User: The target is glutathione S-transferase 1 from Psyllidae: MGLILHEIIASPPVRAVKLCLTELGLEAEYKTCNLLAREQFSDEYLKLNPQHTVPTLEDGDLIVWDSHAINAYLVSAYGKNDALYPKDPKVRALVDQRLHFDSGVLFSALRNIGLKIFFKNEKEIPEEDKLRAREALDFAEKFLQGRKFITGDTYNIADFSIYTTASALVALVPGLEKYPNLAKYFDLCKSSFKGISHDEEGLQAFKGLVQQKLSGK

The starting nanobody is: QVQLQESGGGSVQAGGSLRLSCVASGSISDILPMDWYRQAPGKQRELVAGIIDEDDIVYGDFVKGRFTISRDNAKNTVYLQMDSLKPEDTAVYYCAALVETENGGIERYWGHGTQVTVSS

How does it sit?

Model: Its CDRs surround target Phe119, while CDR3 also covers target Phe41. Binder Asp35, Asp56 and Glu100 form salt bridges with target Arg38, Lys213 and Lys120, respectively, and the framework meets target Arg38 and Asp43. Numbering is sequential along each chain, not by an antibody scheme. However plausible, these structures and binding effects are computed, not measured.

User: What does Glu100Arg/Arg108Lys do to the binder?

Model: In CDR3, Glu100 touches target Leu115 besides pairing with Lys120, and Arg108 lies against target Phe41, hydrogen-bonding to its backbone. Computed binding goes down sharply. No reliable pose emerges, though reversing the charge opposite a lysine is a likely cause.

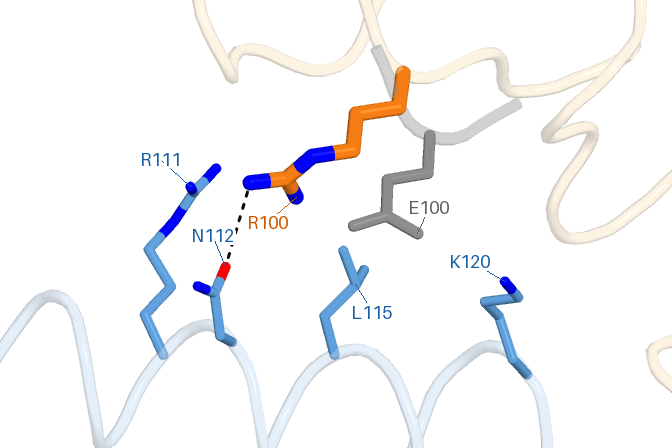
Glu100Arg, with the old side chain gray, the new one orange, and target Arg111, Asn112, Leu115 and Lys120 blue. Throughout, dashed lines are the polar contacts of just the one model drawn; some don't hold up in repeat predictions, and the text doesn't count them.

User: And Asp56Gly/Gly105Val?

Model: Asp56 in CDR2 pairs with target Lys213, while Gly105 in CDR3 has no lasting contact. Computed binding stays about level, so the start remains the working design. Gly56 only grazes target Asn121, and Val105 finds no partner. Contacts shift elsewhere, perhaps offsetting the lost bridge.

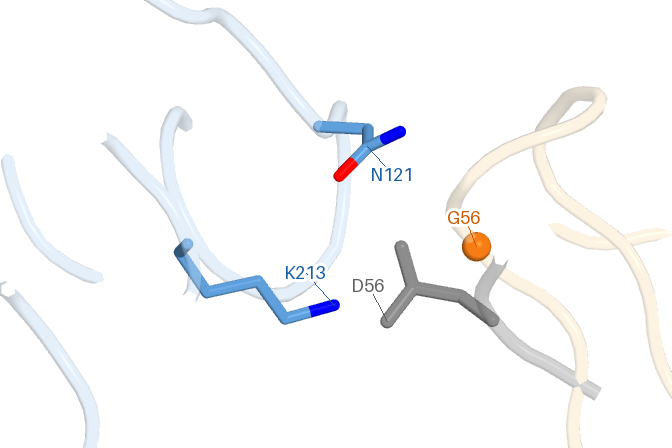
Asp56Gly with target Asn121 and Lys213.

User: What about Val58Leu/Glu107Asp?

Model: Val58 in CDR2 rests on target Ala37, and Glu107 in CDR3 has no steady partner. Computed binding goes up, making this the working design. Leu58 keeps that contact and Asp107 brushes target His52. Leucine may fit more snugly, but neither substitution is tested alone.

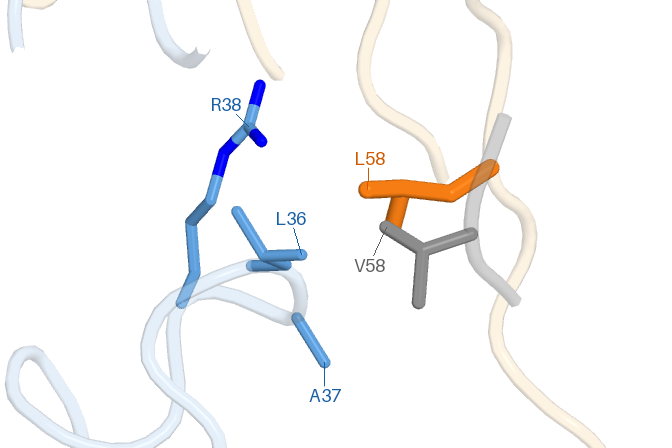
Val58Leu with target Leu36, Ala37 and Arg38.

User: How does Asp35Phe/Leu58Arg fare?

Model: Asp35 in CDR1 pairs with target Arg38, and Leu58 meets target Ala37. Computed binding goes far down, leaving no dependable pose. Removing an acid and adding a positive charge near the target's arginine probably makes a poor match.

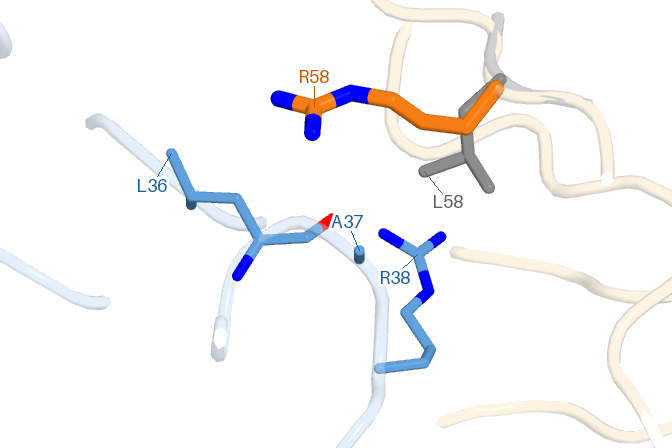
Leu58Arg laid onto the earlier design's pose, with target Leu36, Ala37 and Arg38.

User: And Leu58Asn/Asp107Pro/Arg108Phe?

Model: The old residues touch target Ala37, His52 (faintly) and Phe41, respectively. Computed binding goes down steeply. With no trustworthy pose, the cause is uncertain: asparagine is less hydrophobic than leucine, and proline could distort CDR3.

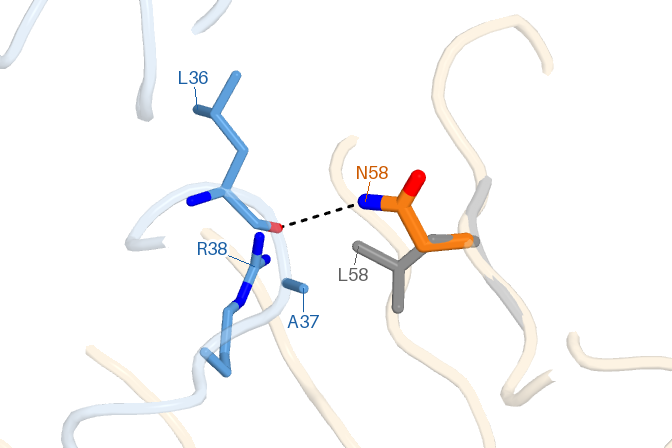
Leu58Asn with target Leu36, Ala37 and Arg38.

User: What happens with Gly104Ala/Arg108Met?

Model: Gly104 in CDR3 skims target Arg111 and Leu115, while Arg108 holds target Phe41. Computed binding goes up, and both substitutions are kept. Ala104 settles against target Asn112, and Met108 covers target Phe41 without the hydrogen bond, suggesting that nonpolar contact suffices there.

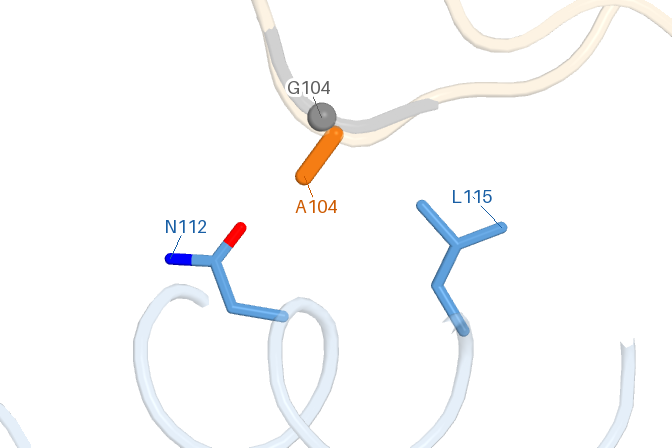
Gly104Ala with target Asn112 and Leu115.

User: And Pro33Ala/Asn103Gly?

Model: Pro33 in CDR1 sits against target Arg38 and Phe119, and Asn103 in CDR3 just reaches target Arg111. The pair sends computed binding up and joins the working design. Ala33 only brushes target Arg38, but Gly103 makes a backbone hydrogen bond to target Arg111. Binder Asp56 and Asp107 gain hydrogen bonds to target Asn121 and His52, so smaller residues may let the loops settle.

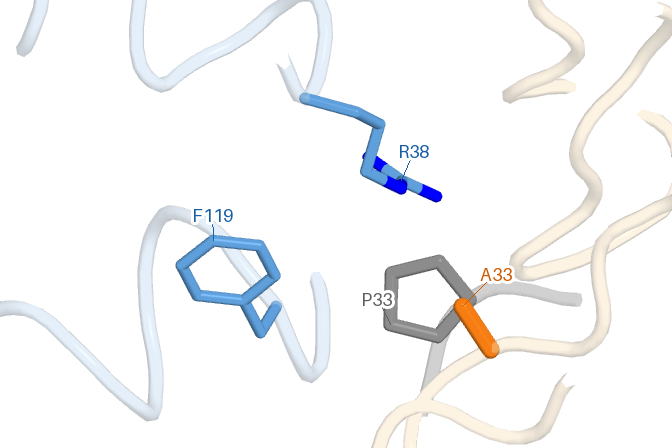
Pro33Ala with target Arg38 and Phe119.

User: What about Ile52Lys/Gly103Leu?

Model: Ile52 in CDR2 leans on target Phe119, and Gly103 bonds to target Arg111. Computed binding goes down. Lys52 keeps the packing and hydrogen-bonds to the backbone of target Phe118 and Phe119, but lies near target Lys213. Repulsion there, with Leu103 losing its partner, may outweigh the new bonds.

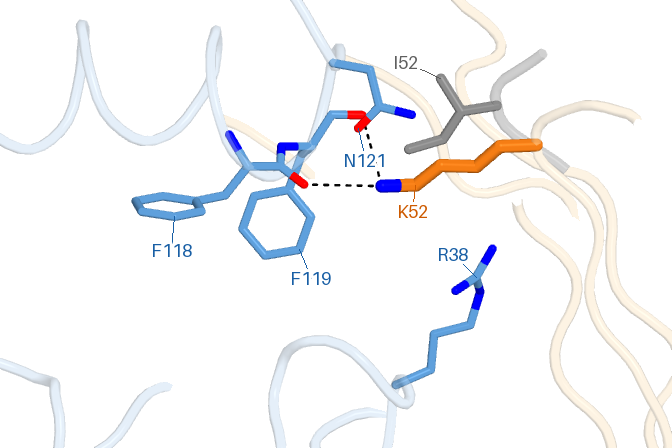
Ile52Lys with target Arg38, Phe118, Phe119 and Asn121.

User: And Ile52Val/Asp56Leu?

Model: Ile52 contacts target Phe119, while Asp56 bonds to target Asn121 and Lys213. Here computed binding goes down. The shorter Val52 hardly reaches the target, and Leu56 touches target Asn121 without either polar bond. Both losses plausibly contribute.

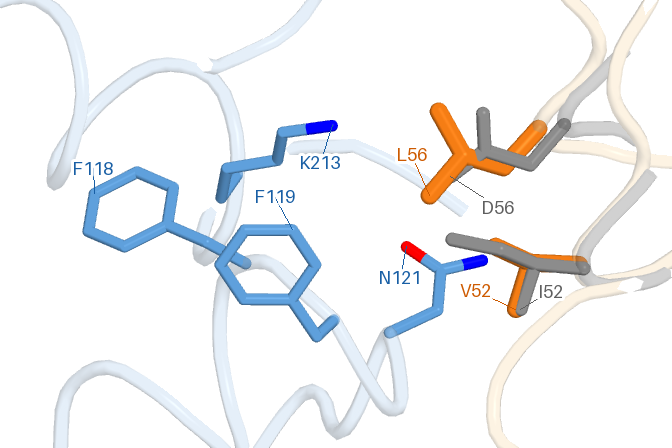
Ile52Val/Asp56Leu with target Phe118, Phe119, Asn121 and Lys213.

User: What does Leu32Phe/Asp53Asn/Leu98Ile do?

Model: Leu32 in CDR1 meets target Phe119 and Lys120, Asp53 in CDR2 hydrogen-bonds to target Asn121, and Leu98 in CDR3 spans target Phe41 and Phe119. Together the substitutions bring computed binding down. Phe32 adds target Leu115, but Asn53 loses its bond and Ile98 trades both rings for target Arg38. Binder Ile52 also leaves target Phe119, and Asp56 loses its salt bridge, suggesting a wider disturbance.

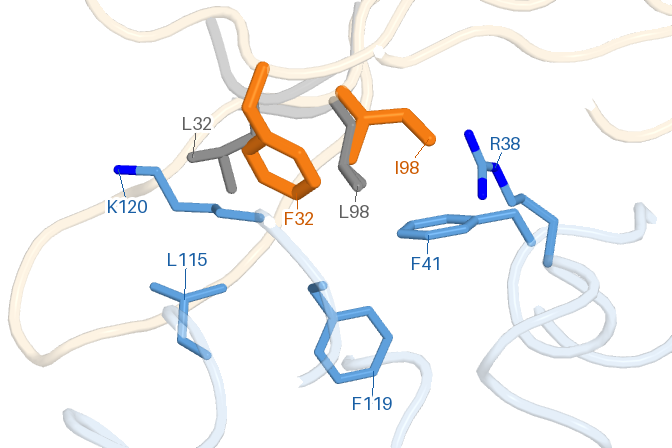
Leu32Phe/Leu98Ile with target Arg38, Phe41, Leu115, Phe119 and Lys120.

User: And Asp53Ser/Gly103Tyr/Asp107Leu?

Model: The old residues hydrogen-bond to target Asn121, Arg111 and His52, respectively. Computed binding goes down by a wide margin. Ser53 keeps its bond, but Tyr103 and Leu107 lack steady contacts and binder Ala104 loses its packing, which points toward a loosened CDR3.

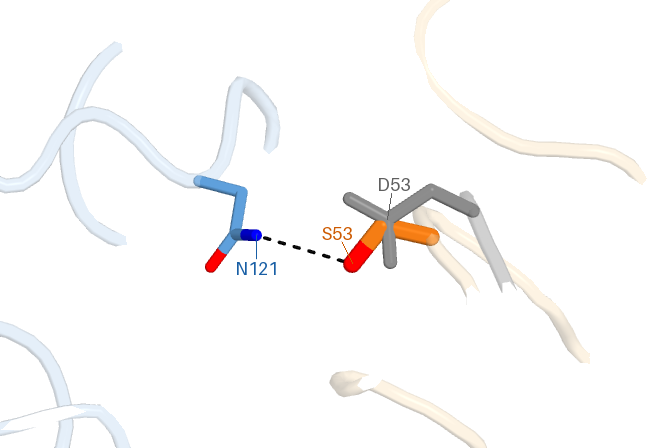
Asp53Ser with target Asn121.

User: How about Gly50Glu/Ile52Ala?

Model: In CDR2, Gly50 grazes target Arg38 and Ile52 rests on target Phe119. Computed binding goes down heavily. Glu50 gains a salt bridge to target Arg38 as binder Asp35 loses its own, and both Ala52 and Leu32 lose target Phe119. The design seems merely to swap bridges while sacrificing packing.

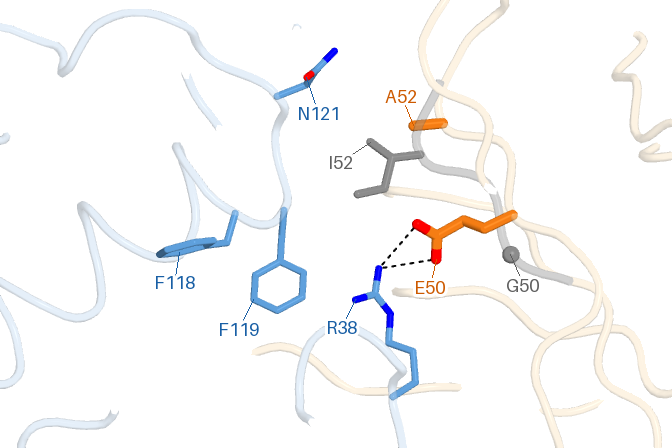
Gly50Glu/Ile52Ala with target Arg38, Phe118, Phe119 and Asn121.

User: And Glu54Pro/Asp55Ser/Gly105Leu?

Model: Glu54 and Asp55 in CDR2, like Gly105, have no stable target contact. Computed binding goes up, and this becomes the working design. Leu105 lies against target Arg111, and Ser55 brushes target Asn121. The added packing may help, as may a stiffer CDR2, but their shares cannot be separated.

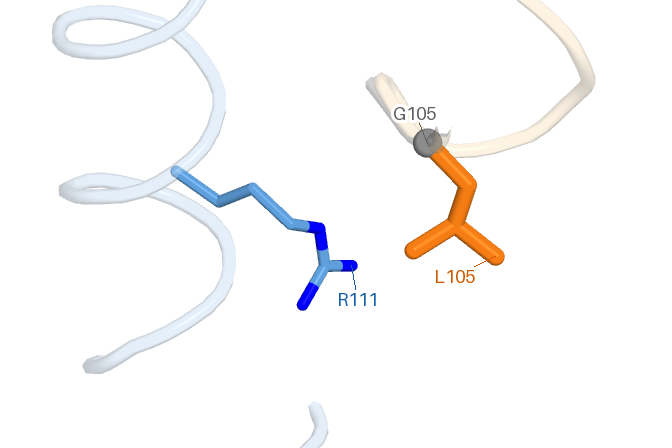
Gly105Leu with target Arg111.

User: What happens with Asp35Glu/Leu58Tyr?

Model: Asp35 pairs with target Arg38, which Leu58 now also touches. Computed binding goes sharply down. Glu35 keeps the bridge and Tyr58 hydrogen-bonds to the same arginine, so local contacts do not explain it. Larger side chains may displace the framework, since binder Gln44 and Arg45 lose contacts with target Glu44 and Asp43.

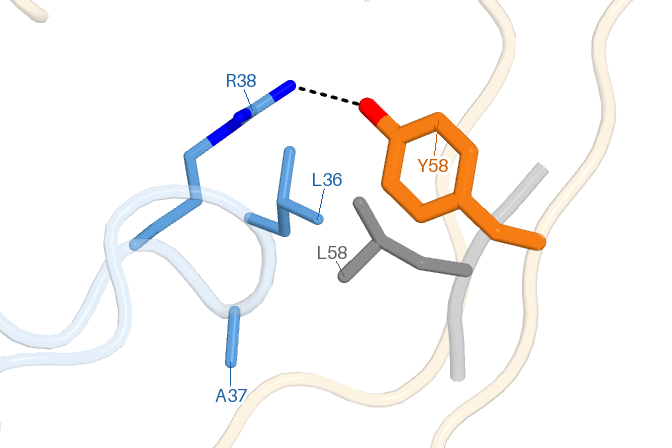
Leu58Tyr with target Leu36, Ala37 and Arg38.

User: And Ala104Gln/Ile106His?

Model: Ala104 touches target Arg111 and Asn112, and nearby Ile106 spans target Phe41 and Phe119. With these, computed binding goes down. Gln104 keeps only target Asn112, while His106 gains a backbone hydrogen bond to target His52 but leaves Phe41. Lost nonpolar packing is a likely reason.

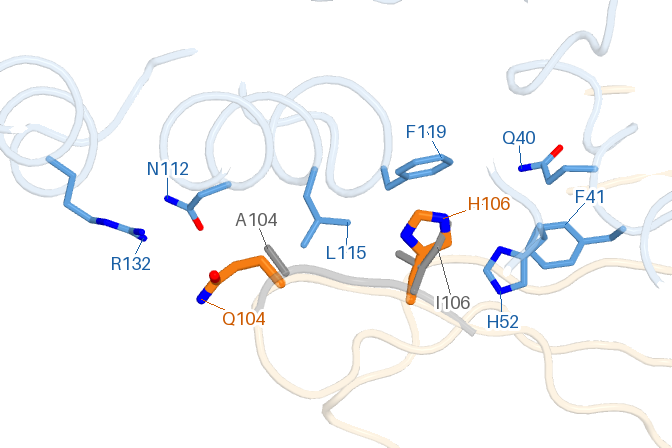
Ala104Gln/Ile106His with target Gln40, Phe41, His52, Asn112, Leu115, Phe119 and Arg132.

User: Which design is best overall, and what does this target want?

Model: The best carries Pro33Ala/Glu54Pro/Asp55Ser/Val58Leu/Asn103Gly/Gly104Ala/Gly105Leu/Glu107Asp/Arg108Met. Its computed binding is far above the start's, with a confidently predicted interface. Its sequence is: QVQLQESGGGSVQAGGSLRLSCVASGSISDILAMDWYRQAPGKQRELVAGIIDPSDILYGDFVKGRFTISRDNAKNTVYLQMDSLKPEDTAVYYCAALVETEGALIDMYWGHGTQVTVSS

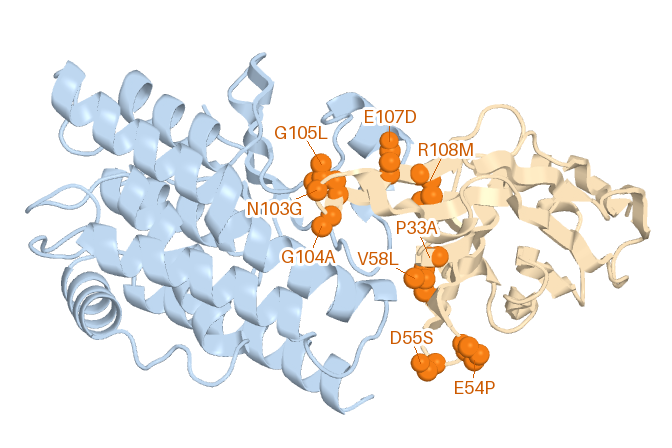
The final complex, with the target pale blue, the binder pale orange and side chains that differ from the start as orange spheres.

The predictions favor nonpolar side chains around target Phe41 and Phe119, supplied by binder Leu32, Ile52, Leu98, Ile106 and Met108. Around these, they favor acids: binder Asp35, Asp56 and Glu100 opposite target Arg38, Lys213 and Lys120, with binder Asp53 and Asp107 hydrogen-bonding to target Asn121 and His52. Near target Arg111 and Asn112, they favor small residues at binder positions 103 and 104, followed by leucine.

They disfavor designs that add positive charge near the target's basic residues, shorten Ile52, put bulk at 103 or replace Leu58 with something more polar. New polar bonds often fail to compensate when existing contacts are lost. Because every design changes several residues, these preferences for single positions remain inferences.